Biochemist: A tryptophan sits on a helix in the middle of this site. It belongs to our target, an acylphosphatase from Bacillota, and the binder is a nanobody.

The target sequence: MVLRYHMLVSGLVQGVGFRYFVWQNALRLHLTGWVKNLDSGDVELEAEGPADQLDTFIKQVEKGSRFSRVEFVKVDAIEPTHSHSFEILN

The starting nanobody, numbered sequentially rather than by an antibody scheme: QVQLVESGGGLVQPGGRLRLSCAASGFTSLPNGMQWYRQSPGTERELVAAILMNSPFTDYGDSVKGRFTISRDNAKTTVYLEMNSLKPEDTATYYCSAFLNGRDYWGRGTQVTVSS

Predicted complex (target, then binder):
Amino acid sequence: MVLRYHMLVSGLVQGVGFRYFVWQNALRLHLTGWVKNLDSGDVELEAEGPADQLDTFIKQVEKGSRFSRVEFVKVDAIEPTHSHSFEILN
Amino acid sequence: QVQLVESGGGLVQPGGRLRLSCAASGFTSLPNGMQWYRQSPGTERELVAAILMNSPFTDYGDSVKGRFTISRDNAKTTVYLEMNSLKPEDTATYYCSAFLNGRDYWGRGTQVTVSS
């Protein structure tokens, strides 16, 4: 069963390699979607794939990369778009 | 056998410039992405720059944004770091890394020293 989540990530998450970290983990888990920085300082992303892989991915995002500090993650289920790659948009 | 070899480091005066290279060899295909990190003694490694090999994405650490530029030559499986307006605070060992097939690879580093 394919699910898709929208996530908003707050904390020390820009200028620390966090988008690259997200992209690496999405690729390791064979998820598709995208990640980008927001002008607010938050990171926004969508990820699509099997529910088990998405659960793992969410935990990795909540933990964050070595150089980031994730303070809050908002997760909302959305309709799958059947995307085929994982992109960093900005 | 996978190798990442950094070169181009050295001693330079404040305000100077250097160009670092990272040549990758032994990979079965082009890495998905490559990065530059740096580390001074007693500190953690910090991100300097990142580049994806198959898209126009680049990113920079806040302390180097506007002064450093990452670029690539996919035919040579090589990335570069153009460093301008160098400051004593840029003194560090600069490491190249590559990501392919779920794995990270690291070079041995090249020393950059900015001193008068």

How do they meet?

Structural biologist: The structures and outcomes we discuss are all computed, and none is measured. That tryptophan is Trp23, and the binder's Asn32, Leu52 and Phe99 lie against it. Nearby, target Tyr20 meets the binder's Gln35, Ala50 and Leu52. The binder's Asp59 and Asp104 form salt bridges with target Arg19 and Arg28, respectively.

Biochemist: What does A50E+D104E do?

Structural biologist: It is predicted to be strongly deleterious, with no reliable binding pose. Ala50 in CDR2 rests against target Tyr20, while Asp104 in CDR3 bonds to target Gln24 and Arg28. Glutamate could crowd the tyrosine or overshoot those polar partners, and we cannot separate the two effects.

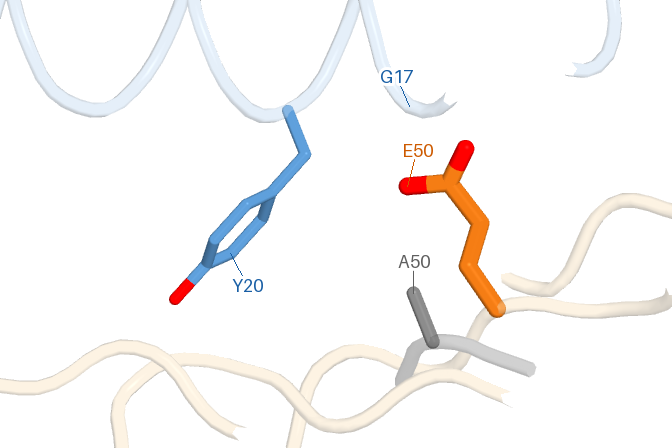
A50E near target Gly17 and Tyr20, with the old side chain gray, the new one orange and target residues blue. Each close-up shows one of several predicted models, with close polar atoms joined by dashes; some don't hold up in repeat predictions, and the text doesn't count them.

Biochemist: And L52I, in CDR2?

Structural biologist: The prediction is strongly beneficial, making this the best design so far. Isoleucine touches target Tyr20, Trp23 and Ile88, just as leucine does, so the contacts don't explain the gain. Branching closer to the backbone may suit this hydrophobic patch.

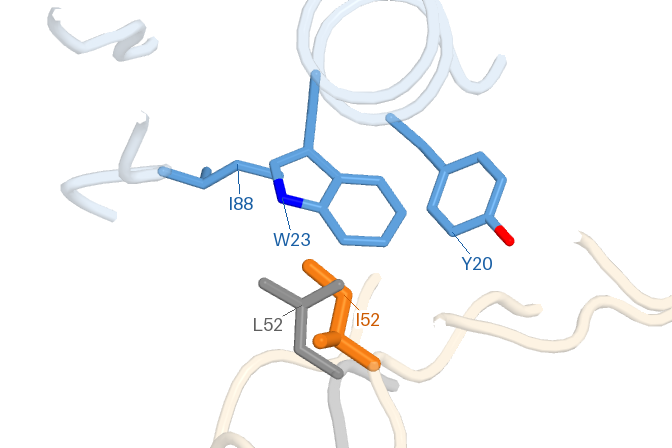
L52I beside target Tyr20, Trp23 and Ile88.

Biochemist: From there, what about I52L+F57L?

Structural biologist: That is predicted to be highly deleterious, and no dependable pose emerges. It undoes the isoleucine and removes a CDR2 ring lying against target Arg19, Tyr20 and Ile88. Both substitutions could loosen the same patch.

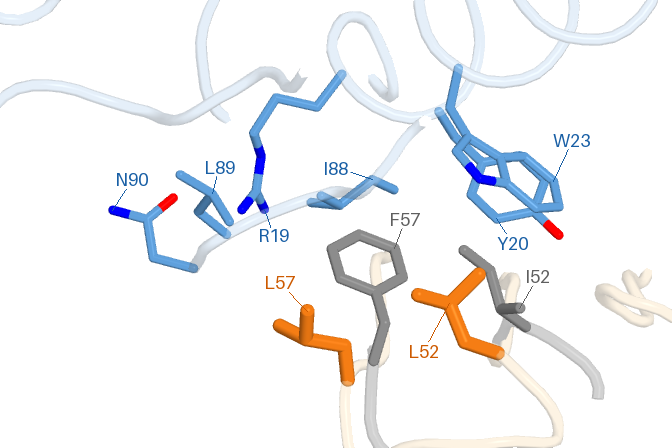
I52L+F57L with target Arg19, Tyr20, Trp23 and Ile88.

Biochemist: How does F99L+D104L fare in CDR3?

Structural biologist: It comes out as strongly deleterious, without a trustworthy pose. Phe99 spans target Trp23, Gln24, Leu27 and Arg28. Leucine offers less surface there, and at 104 it cannot form a salt bridge, so either loss might matter.

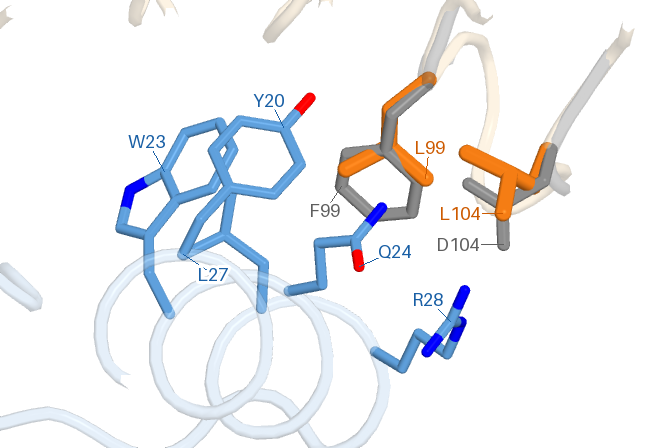
F99L+D104L laid onto the earlier design's pose, with target Trp23, Gln24, Leu27 and Arg28.

Biochemist: What happens with N32D+G33A in CDR1?

Structural biologist: The pair is predicted to be beneficial and becomes the best design so far. Asp32 keeps asparagine's contact with target Trp23 and also reaches Leu27. Ala33 nestles against target Tyr20 and Trp23, which glycine only grazes, and binder Gln35 gains hydrogen bonds to target Tyr20 and Gln24.

In exchange, the binder's Phe57 and Asp59 let go of target Arg19, and Asp104 loses its bond to target Gln24. A snugger fit at the helix may outweigh those losses, though neither substitution can take sole credit.

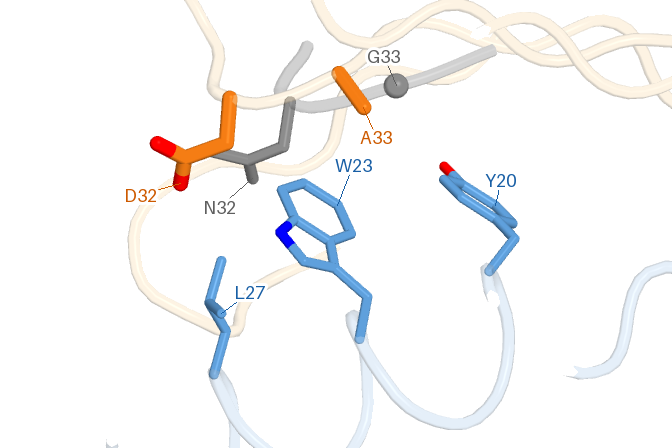
N32D+G33A with target Tyr20, Trp23 and Leu27.

Biochemist: And L100Y?

Structural biologist: It is predicted to be neutral and is not kept. Neither side chain at this CDR3 position makes lasting contact with the target.

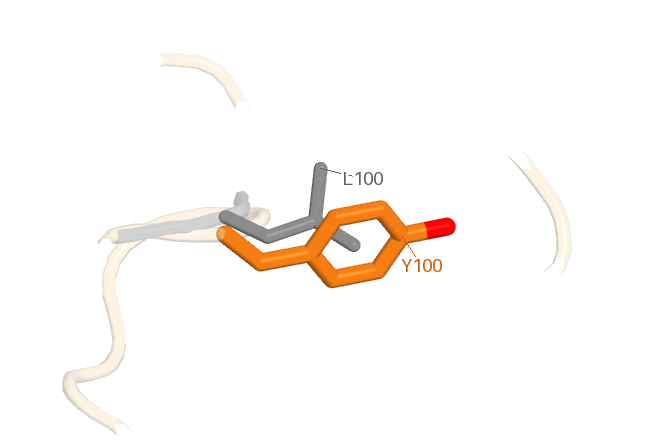
L100Y, with no target residue close enough to draw.

Biochemist: What about A33L?

Structural biologist: The predicted effect is severely deleterious, leaving no credible pose. Alanine's methyl group sits against target Tyr20 and Trp23, and leucine probably needs more room than those rings allow.

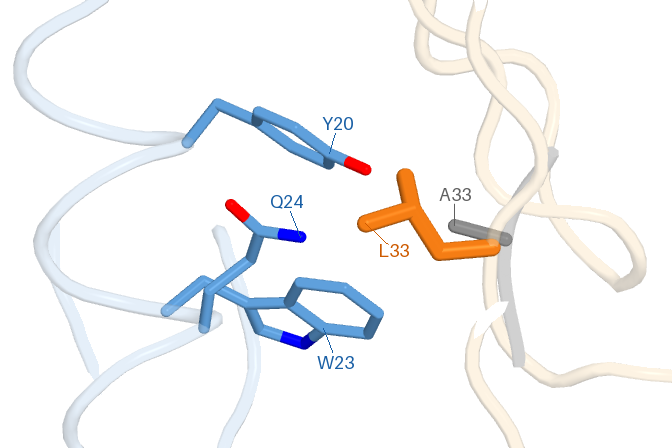
A33L laid onto the earlier design's pose, with target Tyr20, Trp23 and Gln24.

Biochemist: What does N54R do in CDR2?

Structural biologist: This one is predicted to be neutral, so the best design so far stands. Like asparagine, arginine finds no steady partner on the target.

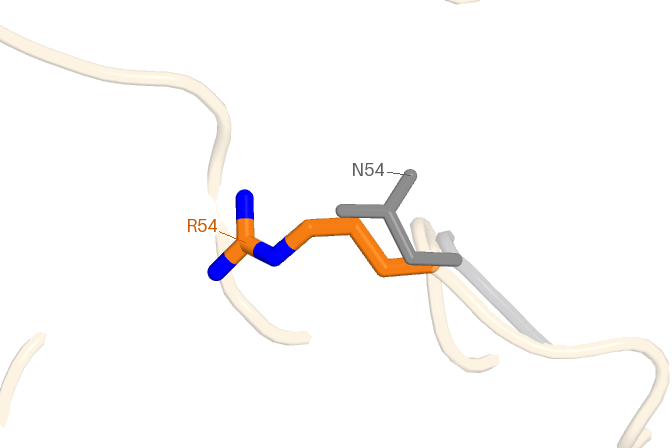
N54R, with no target residue within drawing range.

Biochemist: And N54R+D59Y?

Structural biologist: Together they are predicted to be beneficial, and both enter the best design so far. Arg54 still has no steady contact and is neutral alone, which points to Tyr59. Asp59, its salt bridge already gone, only brushes target Gly17 and Tyr20. Tyrosine settles against the target loop at Val16 and Gly17, where glycine's lack of a side chain may let a ring lie close.

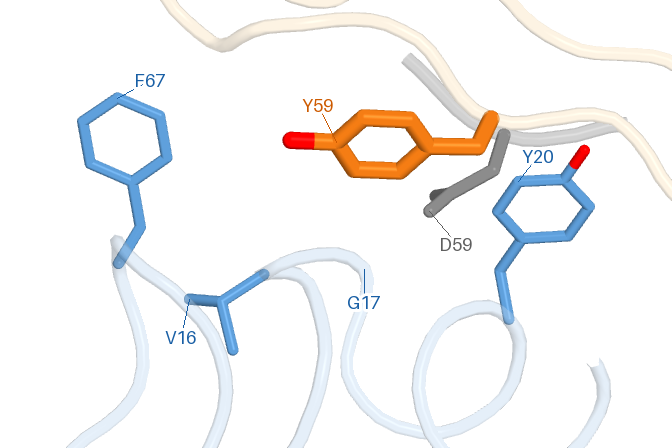
D59Y with target Val16, Gly17, Tyr20 and Phe67.

Biochemist: How about D32R+F99W?

Structural biologist: That mutant is predicted to be strongly deleterious, and the nanobody shifts. Arg32 keeps target Trp23 but loses Leu27, while Trp99 keeps both but loses Gln24 and Arg28. Also gone are binder Gln35's bond to target Gln24, framework Leu47's contact with target Tyr20, and the Asp104 salt bridge. The added bulk may push the binder out of register.

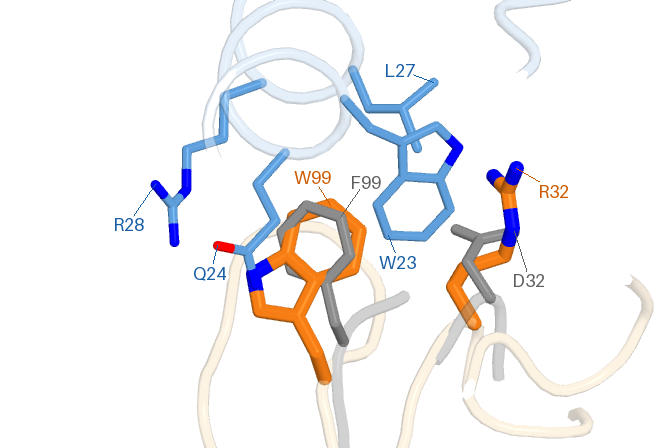
D32R+F99W with target Trp23, Gln24, Leu27 and Arg28.

Biochemist: What about F99Y?

Structural biologist: It is predicted to be deleterious. Tyrosine keeps phenylalanine's partners and hydrogen-bonds to the backbone of target Gln24, while the backbone of binder Gly102 bonds to target Arg28. Those contacts don't explain the decline, but a hydroxyl may cost more to pull from water than it repays.

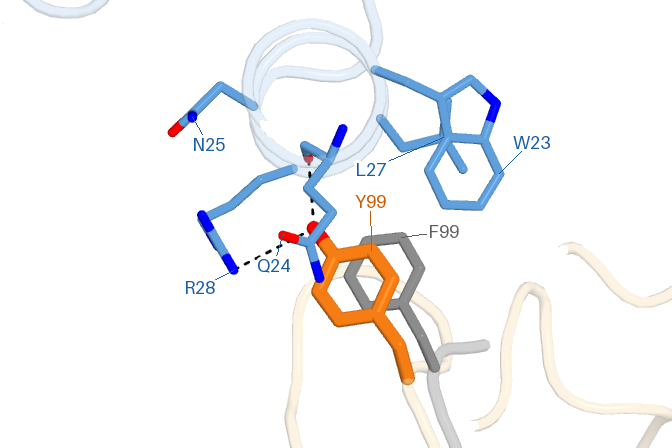
F99Y with target Trp23, Gln24, Leu27 and Arg28.

Biochemist: And F57P+Y59F?

Structural biologist: Deleterious, by the prediction. Phe57 touches target Tyr20 and Ile88, whereas proline retains only Ile88. Phe59 leaves target Val16 and Gly17 for Arg19, Tyr20 and Ile88, and binder Lys65 gains a hydrogen bond to the backbone of target Gly15. The ring at 59 may be partly filling the vacated space at the expense of its loop contacts.

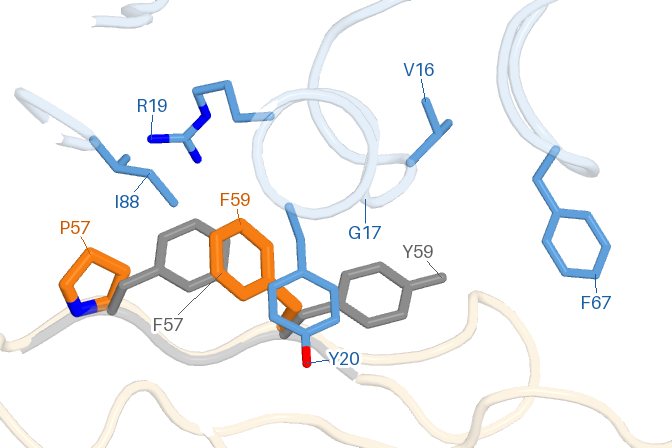
F57P+Y59F with target Val16, Gly17, Arg19, Tyr20 and Ile88.

Biochemist: What does I52D do?

Structural biologist: It is predicted to be highly deleterious, with no convincing pose. Isoleucine's neighbors are target Tyr20, Trp23 and Ile88, a largely nonpolar setting that probably cannot compensate for burying a carboxylate.

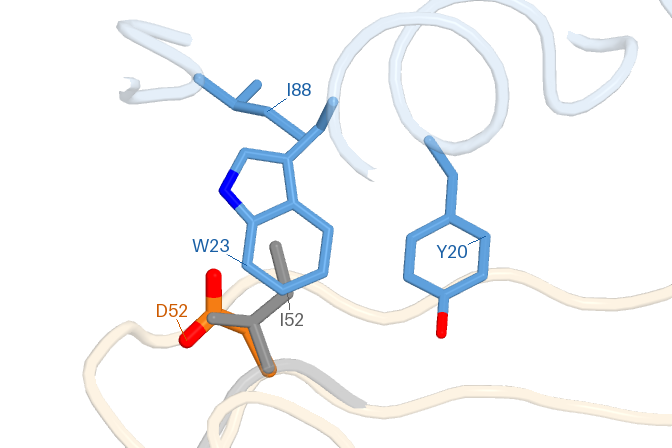
I52D laid onto the earlier design's pose, with target Tyr20, Trp23 and Ile88.

Biochemist: And F57L by itself?

Structural biologist: The substitution is predicted to be strongly deleterious. Leucine holds target Ile88 but loses Tyr20. Binder Tyr59 trades target Val16 and Gly17 for Tyr20, and Asp32 loses target Leu27. The phenyl ring seems both to cover Tyr20 and to keep other contacts in place.

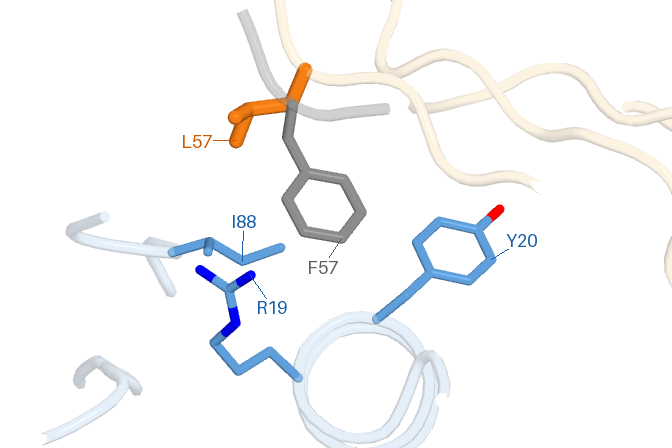
F57L with target Arg19, Tyr20 and Ile88.

Biochemist: What about I52E+G102Y?

Structural biologist: A strongly deleterious result is predicted, and the pose is uncertain. Gly102 in CDR3 only skims target Arg28, and tyrosine's effect there is not isolated. Glutamate brings charge into the hydrophobic patch at 52, so the aspartate result makes it a likely contributor.

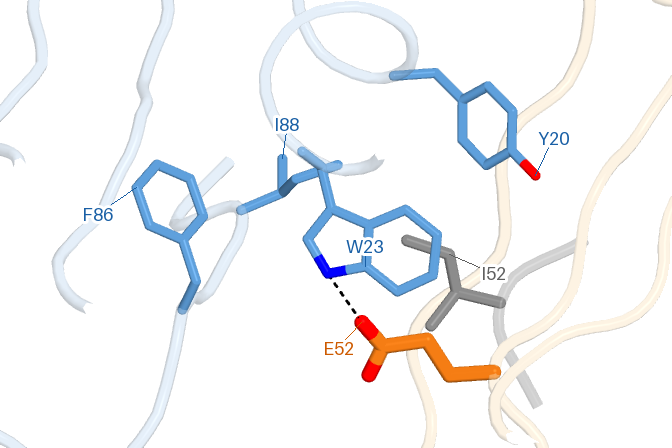
I52E with target Tyr20, Trp23, Phe86 and Ile88.

Biochemist: And I52L+G102Q?

Structural biologist: This pair is predicted to be very deleterious. Leu52 keeps isoleucine's partners, and Gln102 goes beyond glycine's glancing contact, lying against target Arg28 and His30 and hydrogen-bonding to the histidine. However, binder Gln35 loses its bond to target Gln24. The earlier comparison at 52 suggests that leucine bears at least some of the blame.

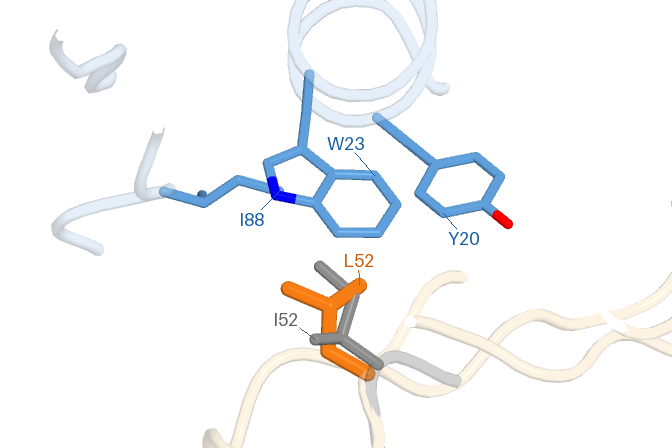
I52L with target Tyr20, Trp23 and Ile88.

Biochemist: How does F99A fare?

Structural biologist: It is predicted to be severely deleterious. Alanine holds none of the ring's contacts with target Trp23, Gln24, Leu27 and Arg28, and binder Ile52 also loses target Tyr20. Phe99 appears to anchor the interface beyond its immediate surroundings.

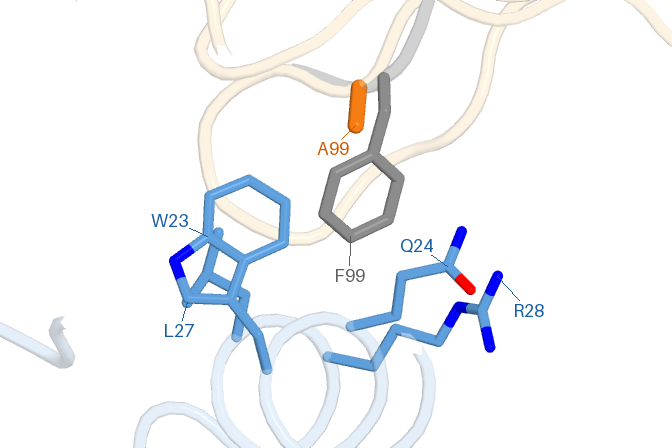
F99A with target Trp23, Gln24, Leu27 and Arg28.

Biochemist: What about I52Y+Y59S?

Structural biologist: The mutant is predicted to be strongly deleterious and yields no reliable pose. Tyrosine may be too large for isoleucine's place among target Tyr20, Trp23 and Ile88, while serine may be too small to cover target Val16 and Gly17.

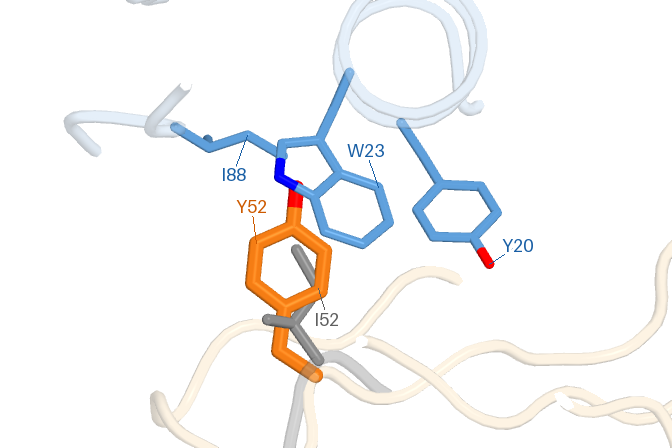
I52Y with target Tyr20, Trp23 and Ile88.

Biochemist: And F57H+Y59Q?

Structural biologist: Highly deleterious is the prediction, with no pose to trust. Histidine offers a smaller, more polar ring to target Tyr20 and Ile88, and glutamine removes the ring beside target Val16 and Gly17. Either could weaken the packing.

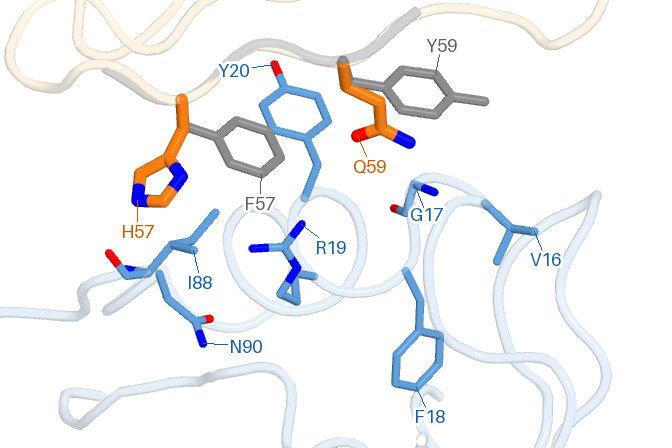
F57H+Y59Q laid onto the earlier design's pose, with target Val16, Gly17, Tyr20 and Ile88.

Biochemist: Which design is best overall?

Structural biologist: The one carrying N32D+G33A+L52I+N54R+D59Y. It is predicted to be far better than the start, and its interface is modelled with confidence.

Its sequence: QVQLVESGGGLVQPGGRLRLSCAASGFTSLPDAMQWYRQSPGTERELVAAIIMRSPFTYYGDSVKGRFTISRDNAKTTVYLEMNSLKPEDTATYYCSAFLNGRDYWGRGTQVTVSS

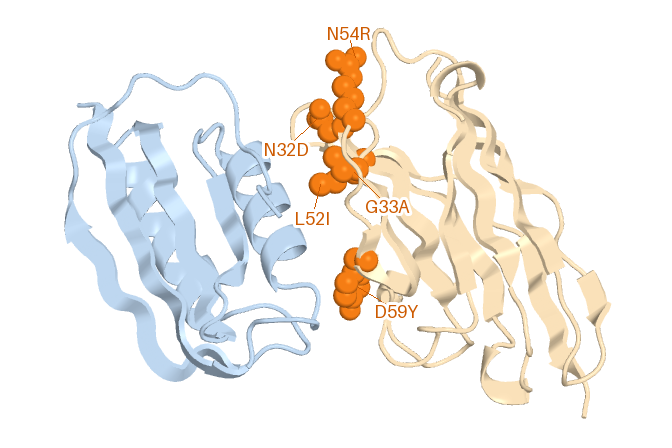
The whole final complex, with the target pale blue, the binder pale orange and side chains that differ from the start as orange spheres.

Biochemist: So what does this target want from a binder?

Structural biologist: The predictions favor a closely fitted, mostly nonpolar surface around target Tyr20 and Trp23. On the binder, that means isoleucine at 52, a small alanine at 33, phenylalanine at 57 against target Tyr20 and Ile88, and phenylalanine at 99 along the helix. Tyrosine at 59 extends the surface to target Val16 and Gly17.

The binder's Leu47 and Ala50 also meet target Tyr20, Asp32 lies against target Trp23 and Leu27, Gln35 hydrogen-bonds to target Tyr20 and Gln24, and Asp104 pairs with target Arg28, although none of these is tested alone. Positions 54 and 100 seem to matter little.

The predictions argue against negative charge or leucine at 52, bulk at 33, losing the ring at 57, and shrinking or adding a hydroxyl to the ring at 99. At this site, they reward side chains that fit closely, and extra hydrogen bonds are no guarantee of a better design.